Mutating a minibinder against a DinB family protein

The target is a DinB family protein from an Armatimonadota bacterium, possibly a single domain of it. The site is mostly helical, with a hydrophobic patch bordered by charged and polar side chains. Every structure and binding effect described here is computed, and nothing has been measured.

Target sequence: MSVSSATLAQMVRNSAGALGKAASGLGEHFAWRPLDKGRSAHDQVLEVAGLYLVTKQLIETGELPPLDRSAHLTAMAEFDTPEKALKQLTDAADLLGIAVEVAPTERLQKVVALPFGPGMEKTIAEVVLMAYWNTVYHEGQVNYIQTLNA

Starting binder, 79 residues: MTFAELLQELSESIDDPEKAREVLEQILEFMKENYSGEESEYNRKFLEKILGKDNELSEVMIKHALGSLIDFEDEVVNS

In silico complex, binder last:
């Protein structure tokens, strides 16, 4: 692996911090939904946190867990304030970061098939990188929500 | 105490961070004395990271540590 697991874990924690800072900066607009149909920062923070926990489970078991269609709505109901949602993001990032740091190299190199179409065979380390990419993607959307409410 | 009894005690301590820390320390020591192999090593290192932070065990951290330990018990202790 050309990137150390410590670096990968740090990337997860740092990008979660940047997303959390951007979402916290929305103030009263934390739950605002673009066009009443888009995803709020609240939605996106908890989607990212959920992705971190699924990725941790993938590291631990070596297999993608079954799709849980209710997971997002359950998280939105449980972490229903900015403080709770942002803490869930931070905690989930730290749990994933620890799993990456302590996982055997062989586990991180295991190839899994992702359910996103053909050619989506990735190592578990690459799935962690995809969680990082997803976090940065959502930071971008949250920054745009800020612009729309400036 | 058995490993299962320690996990039961942890599940009862989710809302008590100081108690949960004590139970997690007991679980870690039990694992050091009784188990070996890759699954035990991963879980022991995970617990060491959580316990070494010194700050506040959140309920989320405790719940997920418990979940990982239940999976360990099902695959290593009870198989």
């Amino acid at each position: 692996m050309s990137v150390s697991s410590a670096t990968l874990a740090q990337m997860v924690r740092n990008s979660a911090g940047a997303l959390g800072k951007a979402a916290s900066g929305l103030g009263e607009h934390f739950a605002w939904r673009p066009l009443d149909k888009g995803r709020s920062a609240h939605d996106q923070v908890l989607e990212v946190a959920g992705l971190y926990l699924v990725t941790k489970q993938l590291i631990e078991t070596g297999e993608l867990p079954p799709l849980d269609r209710s997971a997002h709505l359950t998280a939105m109901a449980e972490f229903d304030t900015p403080e709770k949602a942002l803490k869930q993001l931070t905690d989930a990032a730290d749990l994933l970061g620890i799993a990456v740091e302590v996982a055997p190299t062989e586990r991180l190199q295991k190839v899994v098939a992702l359910p996103f179409g053909p050619g989506m065979e990735k190592t578990i380390a690459e799935v962690v990188l995809m969680a990082y990419w997803n976090t940065v993607y959502h930071e971008g959307q949250v920054n745009y929500i800020q612009t729309l409410n400036a | 105490m058995t490993f299962a009894e320690l996990l039961q005690e942890l599940s009862e301590s989710i809302d008590d961070p100081e108690k949960a820390r004590e139970v997690l320390e007991q679980i870690l020591e039990f694992m050091k004395e009784n188990y070996s192999g890759e699954e035990s090593e991963y879980n022991r290192k995970f617990l060491e990271k959580i316990l070494g932070k010194d700050n506040e065990l959140s309920e989320v951290m405790i719940k997920h540590a418990l979940g990982s330990l239940i999976d360990f018990e099902d695959e290593v202790v009870n198989s």

The binder approaches mainly with its third and fourth helices and the loop between them. Its Tyr42, Phe46, Met61 and His64 cover the target's Leu53, Leu95, Ile98, Ala99 and Val102, while its lysines pair with nearby acidic residues. Mutations always refer to the binder. Each design is built on and compared with the current lead, initially the starting binder.

F46V/K53N/H64G is predicted to be very harmful. The binder's Phe46 spans the target's Lys56, Leu95, Ile98, Ala99 and Val102, its Lys53 pairs with target Asp94, and its His64 touches target Leu53 and Leu95. The mutant cannot be placed reliably, perhaps because so much side-chain volume and a charge pair go at once.

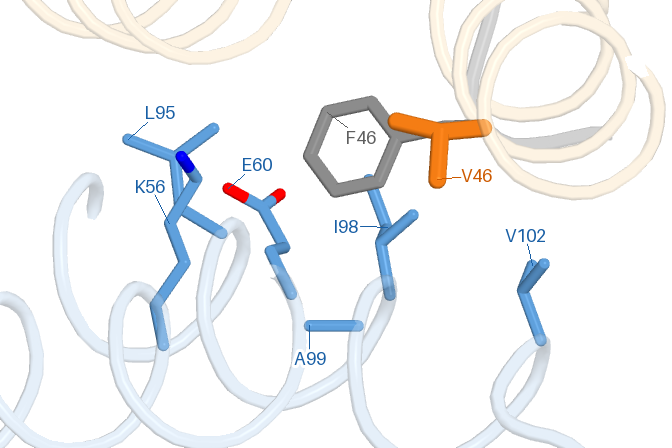
F46V, with the old side chain in gray, the new one in orange, and target residues including Leu95, Ile98 and Val102 in blue. Dashes in these pictures mark polar contacts in a single prediction; the text counts only contacts that most of the models share.

K45R/F46L/H64F is computed to be strongly unfavorable. In the third helix, Lys45 rests against target Val102 and Phe46 covers the hydrophobic patch. The replacements keep the charge at 45 and offer nonpolar groups at 46 and 64, yet no dependable complex emerges. Shape may matter as well as chemical class.

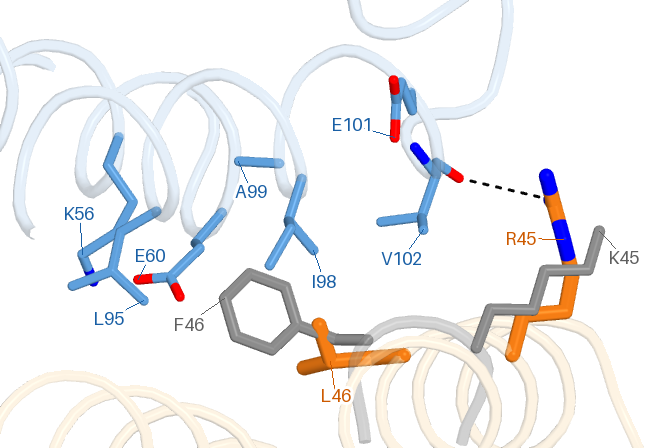
F46L and K45R near target Lys56, Ile98, Glu101 and Val102.

For M31I/I50L, the predicted effect is positive. The binder's Ile50, in the third helix, only grazes target Ile98, whereas leucine, branching farther from the backbone, settles against it. Position 31, in the second helix, makes no lasting target contact as either residue, though it could act through the fold. This design becomes the current lead.

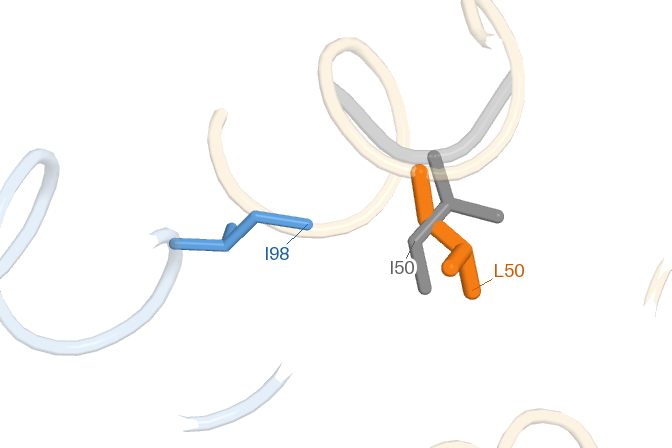
I50L beside target Ile98.

K45L/L50F/D71S is predicted to be harmless but no help. Leu45 meets target Val102 as lysine does, Phe50 reaches target Leu95 as well as Ile98, and Ser71 gives up a faint contact with target Thr61. The binder's Phe46 loses Leu95, and its Val60 trades target Asp91 for Phe79. Contact seems redistributed, and the lead stays.

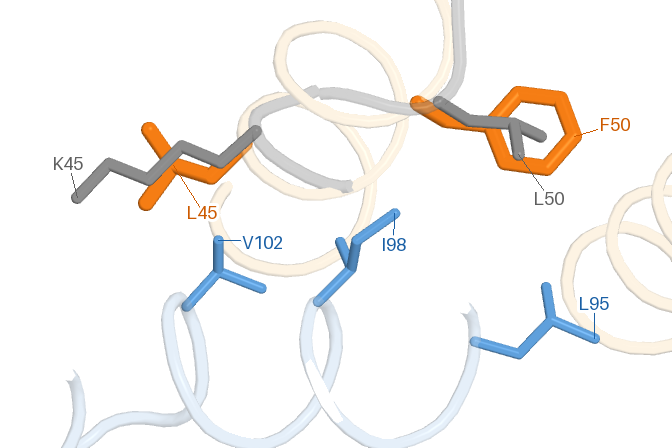
L50F and K45L with target Leu95, Ile98 and Val102.

K63R/E75R, both in the fourth helix, is computed to be favorable. In the current lead Lys63 hardly reaches target Glu78, but arginine forms a salt bridge with it. Position 75 goes from no steady contact to brushing target Glu60 and Thr61, where positive charge plausibly suits the acidic surroundings. The binder's Val60 gains target Phe79, although its Leu50 eases off Ile98. Both arginines are carried forward.

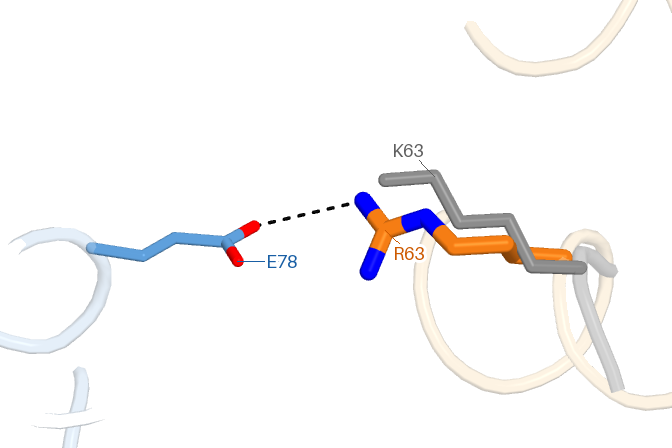
K63R and target Glu78.

E38F/K45E is predicted to be harmful. The binder's Glu38 lies against target Pro104, close to the like charge of Glu106. Phenylalanine removes that repulsion, keeps Pro104 and adds target Arg107. Glu45 still touches target Val102. These contacts do not explain the decline, though an extra acid facing an acidic surface may contribute.

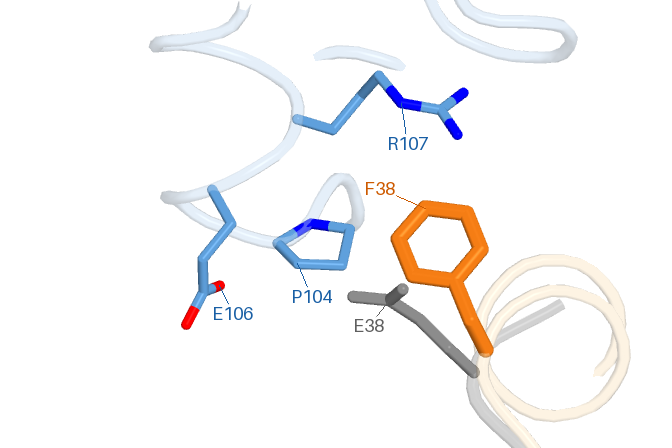
E38F with target Pro104, Glu106 and Arg107.

The predicted effect of F46I/D71Q is strongly negative. Ile46 retains target Ile98 and Val102 but no longer reaches Lys56, Leu95 or Ala99, and the binder's Tyr42 loses its hydrogen bond to target Glu60. Gln71 removes a repulsion with Glu60, evidently without compensating. The broad ring at 46 probably helps seat the third helix.

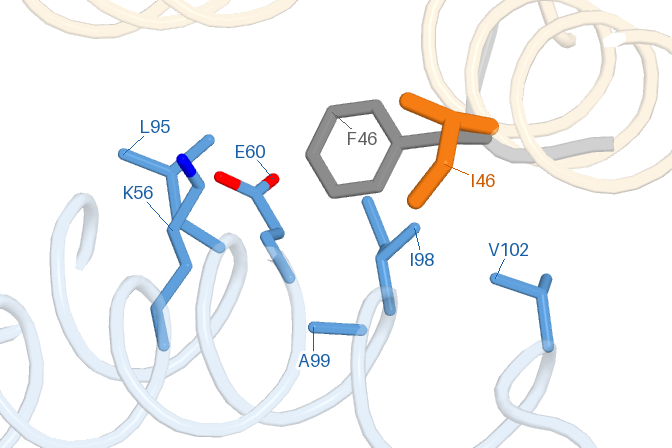
F46I with target Lys56, Leu95, Ile98, Ala99 and Val102.

E38L/Y42F/M61F is computed to be highly unfavorable. Without the tyrosine hydroxyl, binder position 42 cannot hydrogen-bond to target Glu60, and it trades Ala103 for Ile59. Leu38 keeps target Pro104, and Phe61 keeps methionine's partners, target Asp91, Asp94 and Leu95. The binder's Ser58 also loses its bond to Asp91. Lost polar anchoring is a plausible cause, despite a new bond from binder Arg75 to the backbone of target Thr61.

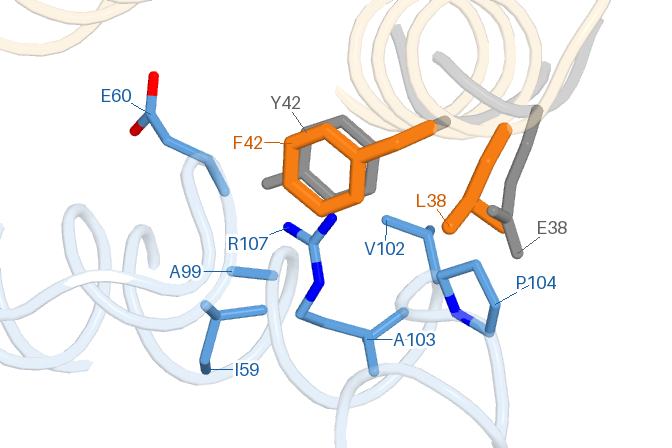
Y42F and E38L with target Ile59, Glu60, Ala103 and Pro104.

V60A/M61L/R63E, all in the fourth helix, is predicted to be harmful. Ala60 keeps target Asp91 but falls short of Phe79 and Gln88, and Leu61 keeps Asp91 and Leu95 but drops Asp94. Reversing the charge at 63 ends the salt bridge with target Glu78. Each mutation removes something, so the cost may be shared.

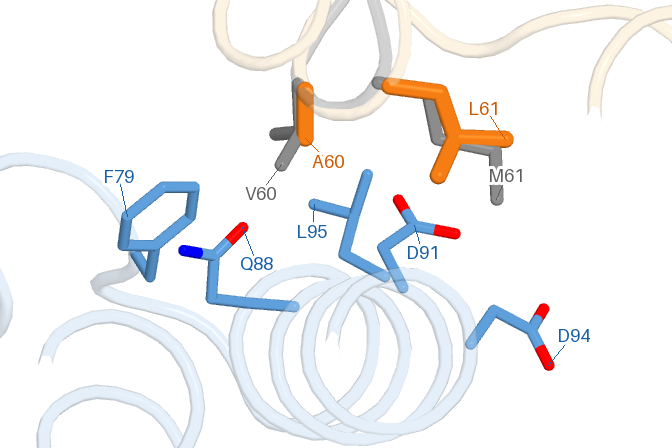
V60A and M61L with target Phe79, Gln88, Asp91, Asp94 and Leu95.

Y42L/K49L/K53F has a large negative predicted effect. It removes the binder groups that bond to target Glu60, Glu101 and Asp94, and no trustworthy binding arrangement is found. Nonpolar replacements offer those carboxylates no partner, which may be the reason.

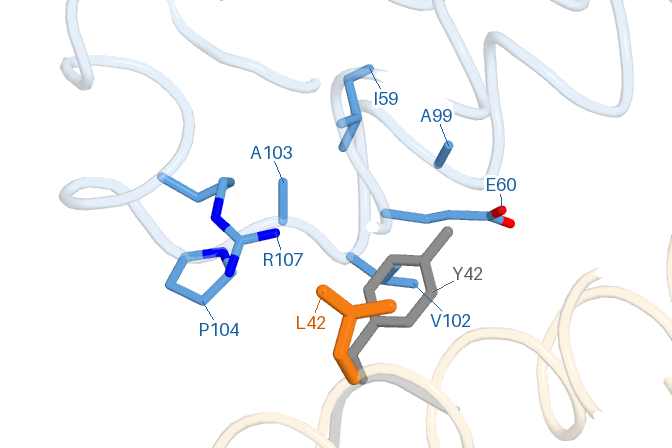
Y42L near target Glu60, Ala99, Val102 and Ala103.

S58T/M61H/H64D is computed to be very unfavorable. Thr58, in the loop, preserves the hydrogen bond to target Asp91 and adds contact with Lys87. His61 hydrogen-bonds to target Asp94, and Asp64 exchanges target Leu53 for a salt bridge with Lys56. The contact gains do not account for the result. One possibility is the cost of shielding these polar groups from water beside target Leu95.

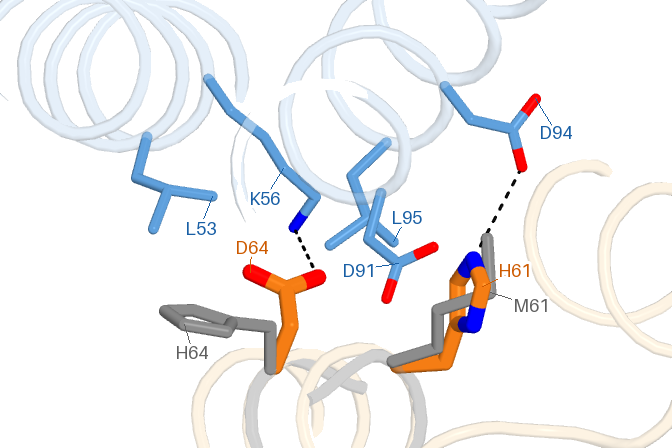
M61H and H64D with target Leu53, Lys56, Asp94 and Leu95.

K49G/S58R is predicted to be severely harmful. The binder's Lys49 lays its nonpolar stem across target Ile98 and Val102 and pairs its tip with Glu101. Glycine leaves only a trace of contact with Ile98 and may loosen the helix. Arg58 replaces serine's hydrogen bond with salt bridges to target Asp91 and Asp94, but these do not rescue the design.

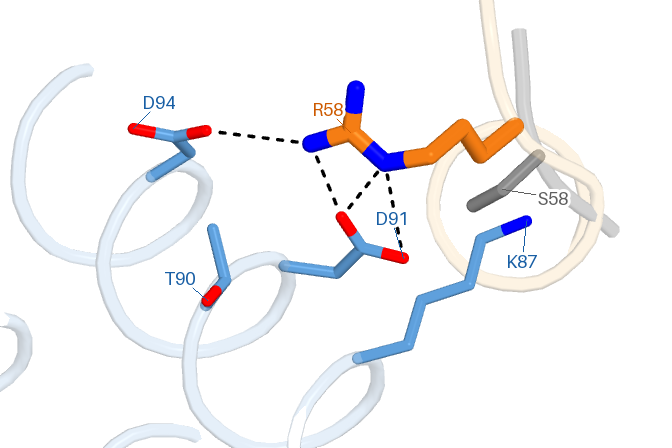
S58R with target Lys87, Asp91 and Asp94.

With Y42L/K49N, the predicted effect is sharply negative. Leu42 touches target Glu60 without a hydrogen bond and lets go of Ala99, Val102 and Ala103. Asn49 still meets target Ile98 and Val102 but lacks the salt bridge to Glu101. The binder's Phe46 also loses Val102, suggesting that these third-helix residues support one another.

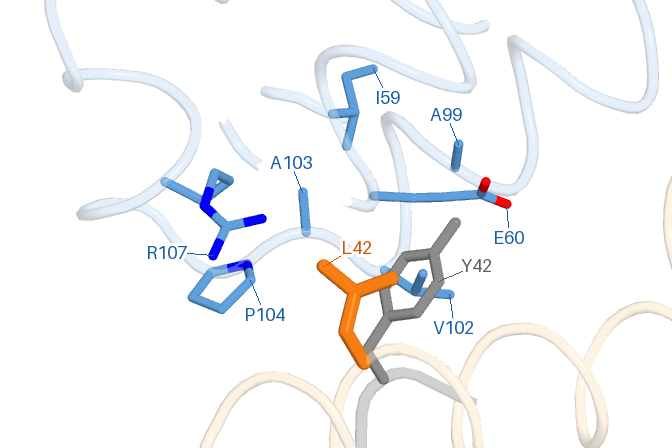
Y42L with target Glu60, Ala99, Val102 and Ala103.

M61Y/S68Y is computed to be strongly unfavorable. The binder's flexible Met61 fits against target Asp91, Asp94 and Leu95, and its small Ser68 hydrogen-bonds to target Lys56 and Glu60. With tyrosine at both, the model finds no convincing placement. The rings may be too bulky for this face of the fourth helix.

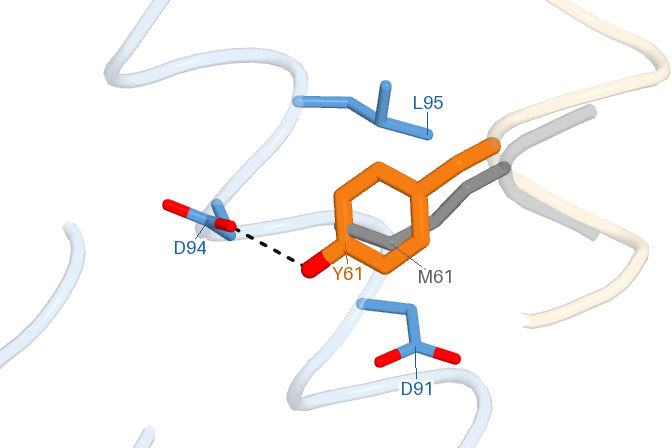
M61Y near target Asp91, Asp94 and Leu95.

N55V/H64N/G67K is predicted to be helpful. Asn64 gives up histidine's contact with target Leu53, keeps Leu95 and hydrogen-bonds to Lys56. A neutral amide may serve that lysine at less cost beside Leu95 than a charged aspartate. Lys67 reaches target Gln57 with a hydrogen bond that glycine does not make. Loop position 55 stays clear of the target, and binder Lys53 loses its salt bridge to target Asp94. The mutations, whose shares cannot be separated, all enter the current lead.

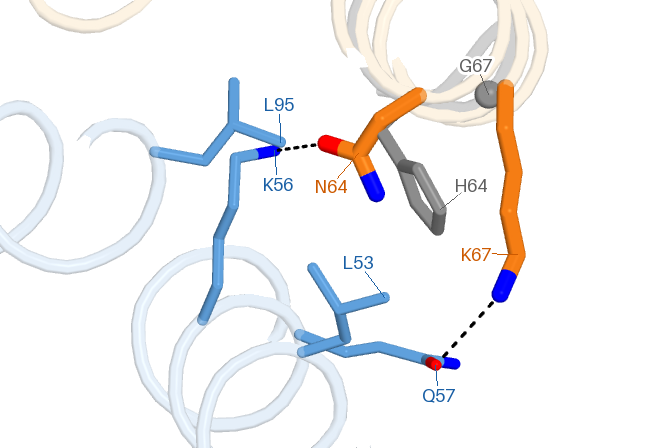
H64N and G67K with target Leu53, Lys56, Gln57 and Leu95.

E38A/K49Y/V60I is computed to be unfavorable. Ala38 escapes the repulsion from target Glu106 but loses Pro104. Tyr49 hydrogen-bonds to target Arg13 and Glu101 and keeps Ile98, while giving up the salt bridge and Val102. Ile60 has the same partners as valine. The losses seem to outweigh the gains, even with binder Lys53 pairing with target Asp94 again.

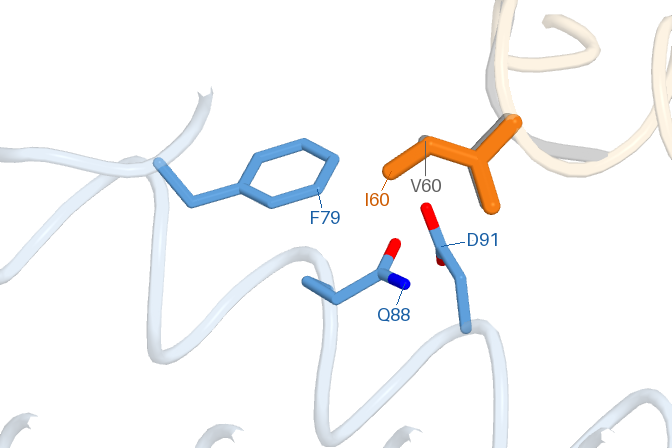
V60I with target Phe79, Gln88 and Asp91.

L50W/K67Y is predicted to be very harmful. Trp50 presses on target Ile98, which leucine now only skims, but binder Lys49 loses target Val102 and binder Met61 loses target Asp94. Binder Lys53 regains Asp94 while approaching the like charge of target Arg13. Tyr67 forfeits the bond to target Gln57. That loss, or the large indole disturbing its neighbors, could explain the result.

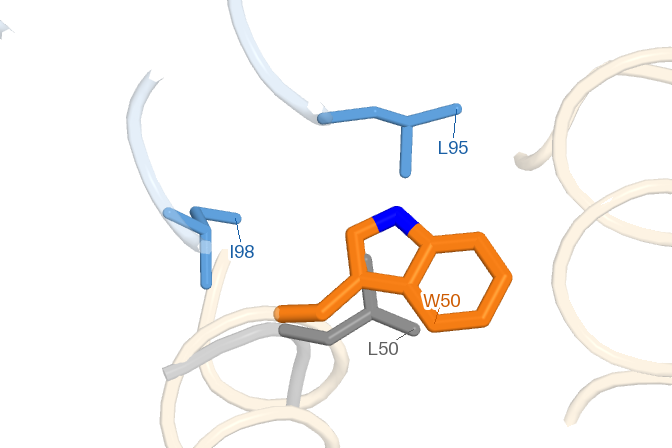
L50W with target Leu95 and Ile98.

For S58Q/R75F, the predicted effect is markedly negative. Gln58 still touches target Asp91 but shifts its hydrogen bond to Lys87. Phe75 loses arginine's light contact with target Glu60 and Thr61, along with its charge. The binder's Glu38 and Val60 come away from target Pro104 and Phe79, respectively, hinting at a wider shift in fit.

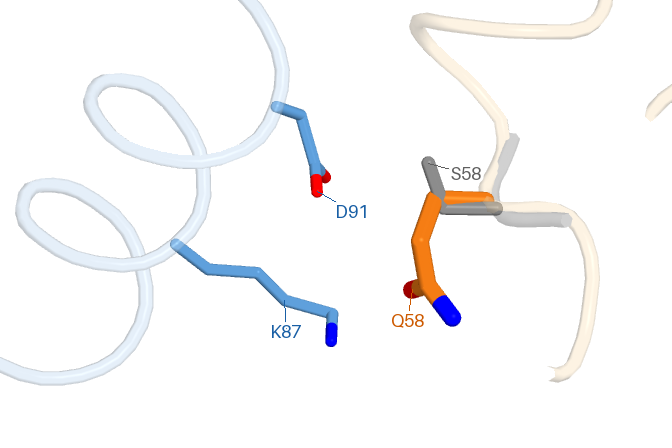
S58Q with target Lys87 and Asp91.

Y42L/K45L/L50I is computed to be highly unfavorable. It removes the tyrosine that bonds to target Glu60, replaces the lysine over target Val102 and restores the original isoleucine near target Ile98. No reliable complex results. Since Leu45 and Ile50 each appear in earlier designs that hold their place on the target, Y42L is the likeliest cause, though it is never tested alone.

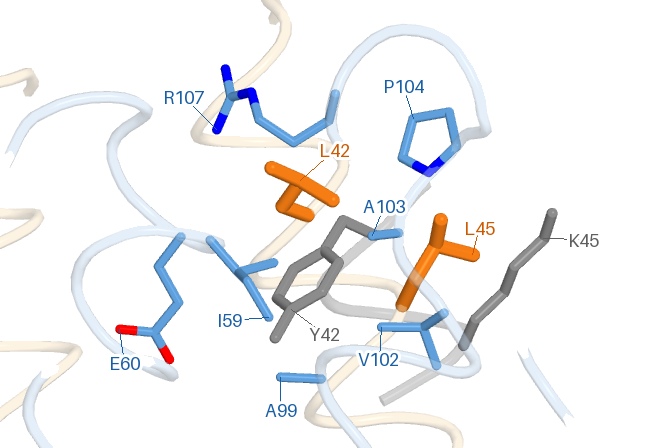
Y42L and K45L near target Glu60, Ala99, Val102 and Ala103.

The best design overall carries M31I/I50L/N55V/K63R/H64N/G67K/E75R. Its predicted binding is far better than that of the start, and its interface is modelled with confidence.

Final sequence: MTFAELLQELSESIDDPEKAREVLEQILEFIKENYSGEESEYNRKFLEKLLGKDVELSEVMIRNALKSLIDFEDRVVNS

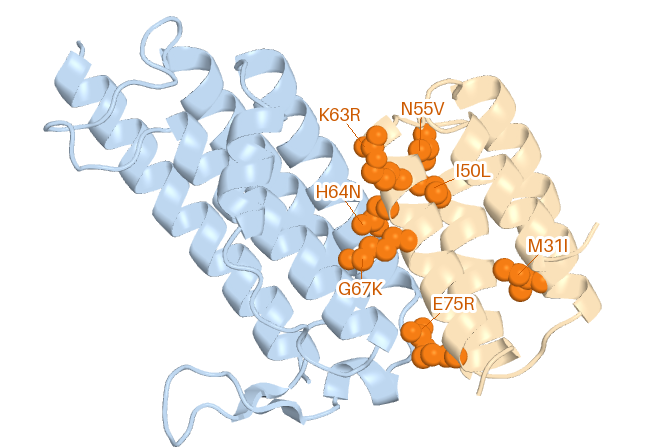
The final complex, with the target in pale blue, the binder in pale orange and the side chains that differ from the start as orange spheres.

Because mutations come in groups, preferences at single positions are inferences. The predictions favor a binder that covers the target's Leu95, Ile98, Ala99 and Val102 with aromatic rings while satisfying the polar rim. On the third helix, that means phenylalanine at 46, tyrosine at 42 with its hydroxyl on target Glu60, and lysine at 49 to span Ile98 and Val102 and pair with Glu101. Leucine suits 50, with phenylalanine apparently tolerated.

In the binder's loop and fourth helix, the predictions favor serine at 58 for target Asp91, valine at 60 near Phe79, and flexible methionine at 61 over Leu95. Asparagine at 64, lysine at 67 and serine at 68 supply hydrogen bonds to target Lys56, Gln57 and Glu60. Arginines at 63 and 75 appear to suit the acidic edge, although neither holds a firm contact in the final model.

The predictions disfavor designs that shrink binder positions 42 or 46, remove the tyrosine hydroxyl or the charge at 49, or add acids at 45, 63 or 64. They also disfavor those with larger residues at 58, rings at 61, 67 or 68, or tryptophan at 50. New contacts do not reliably make up for disturbing the existing fit.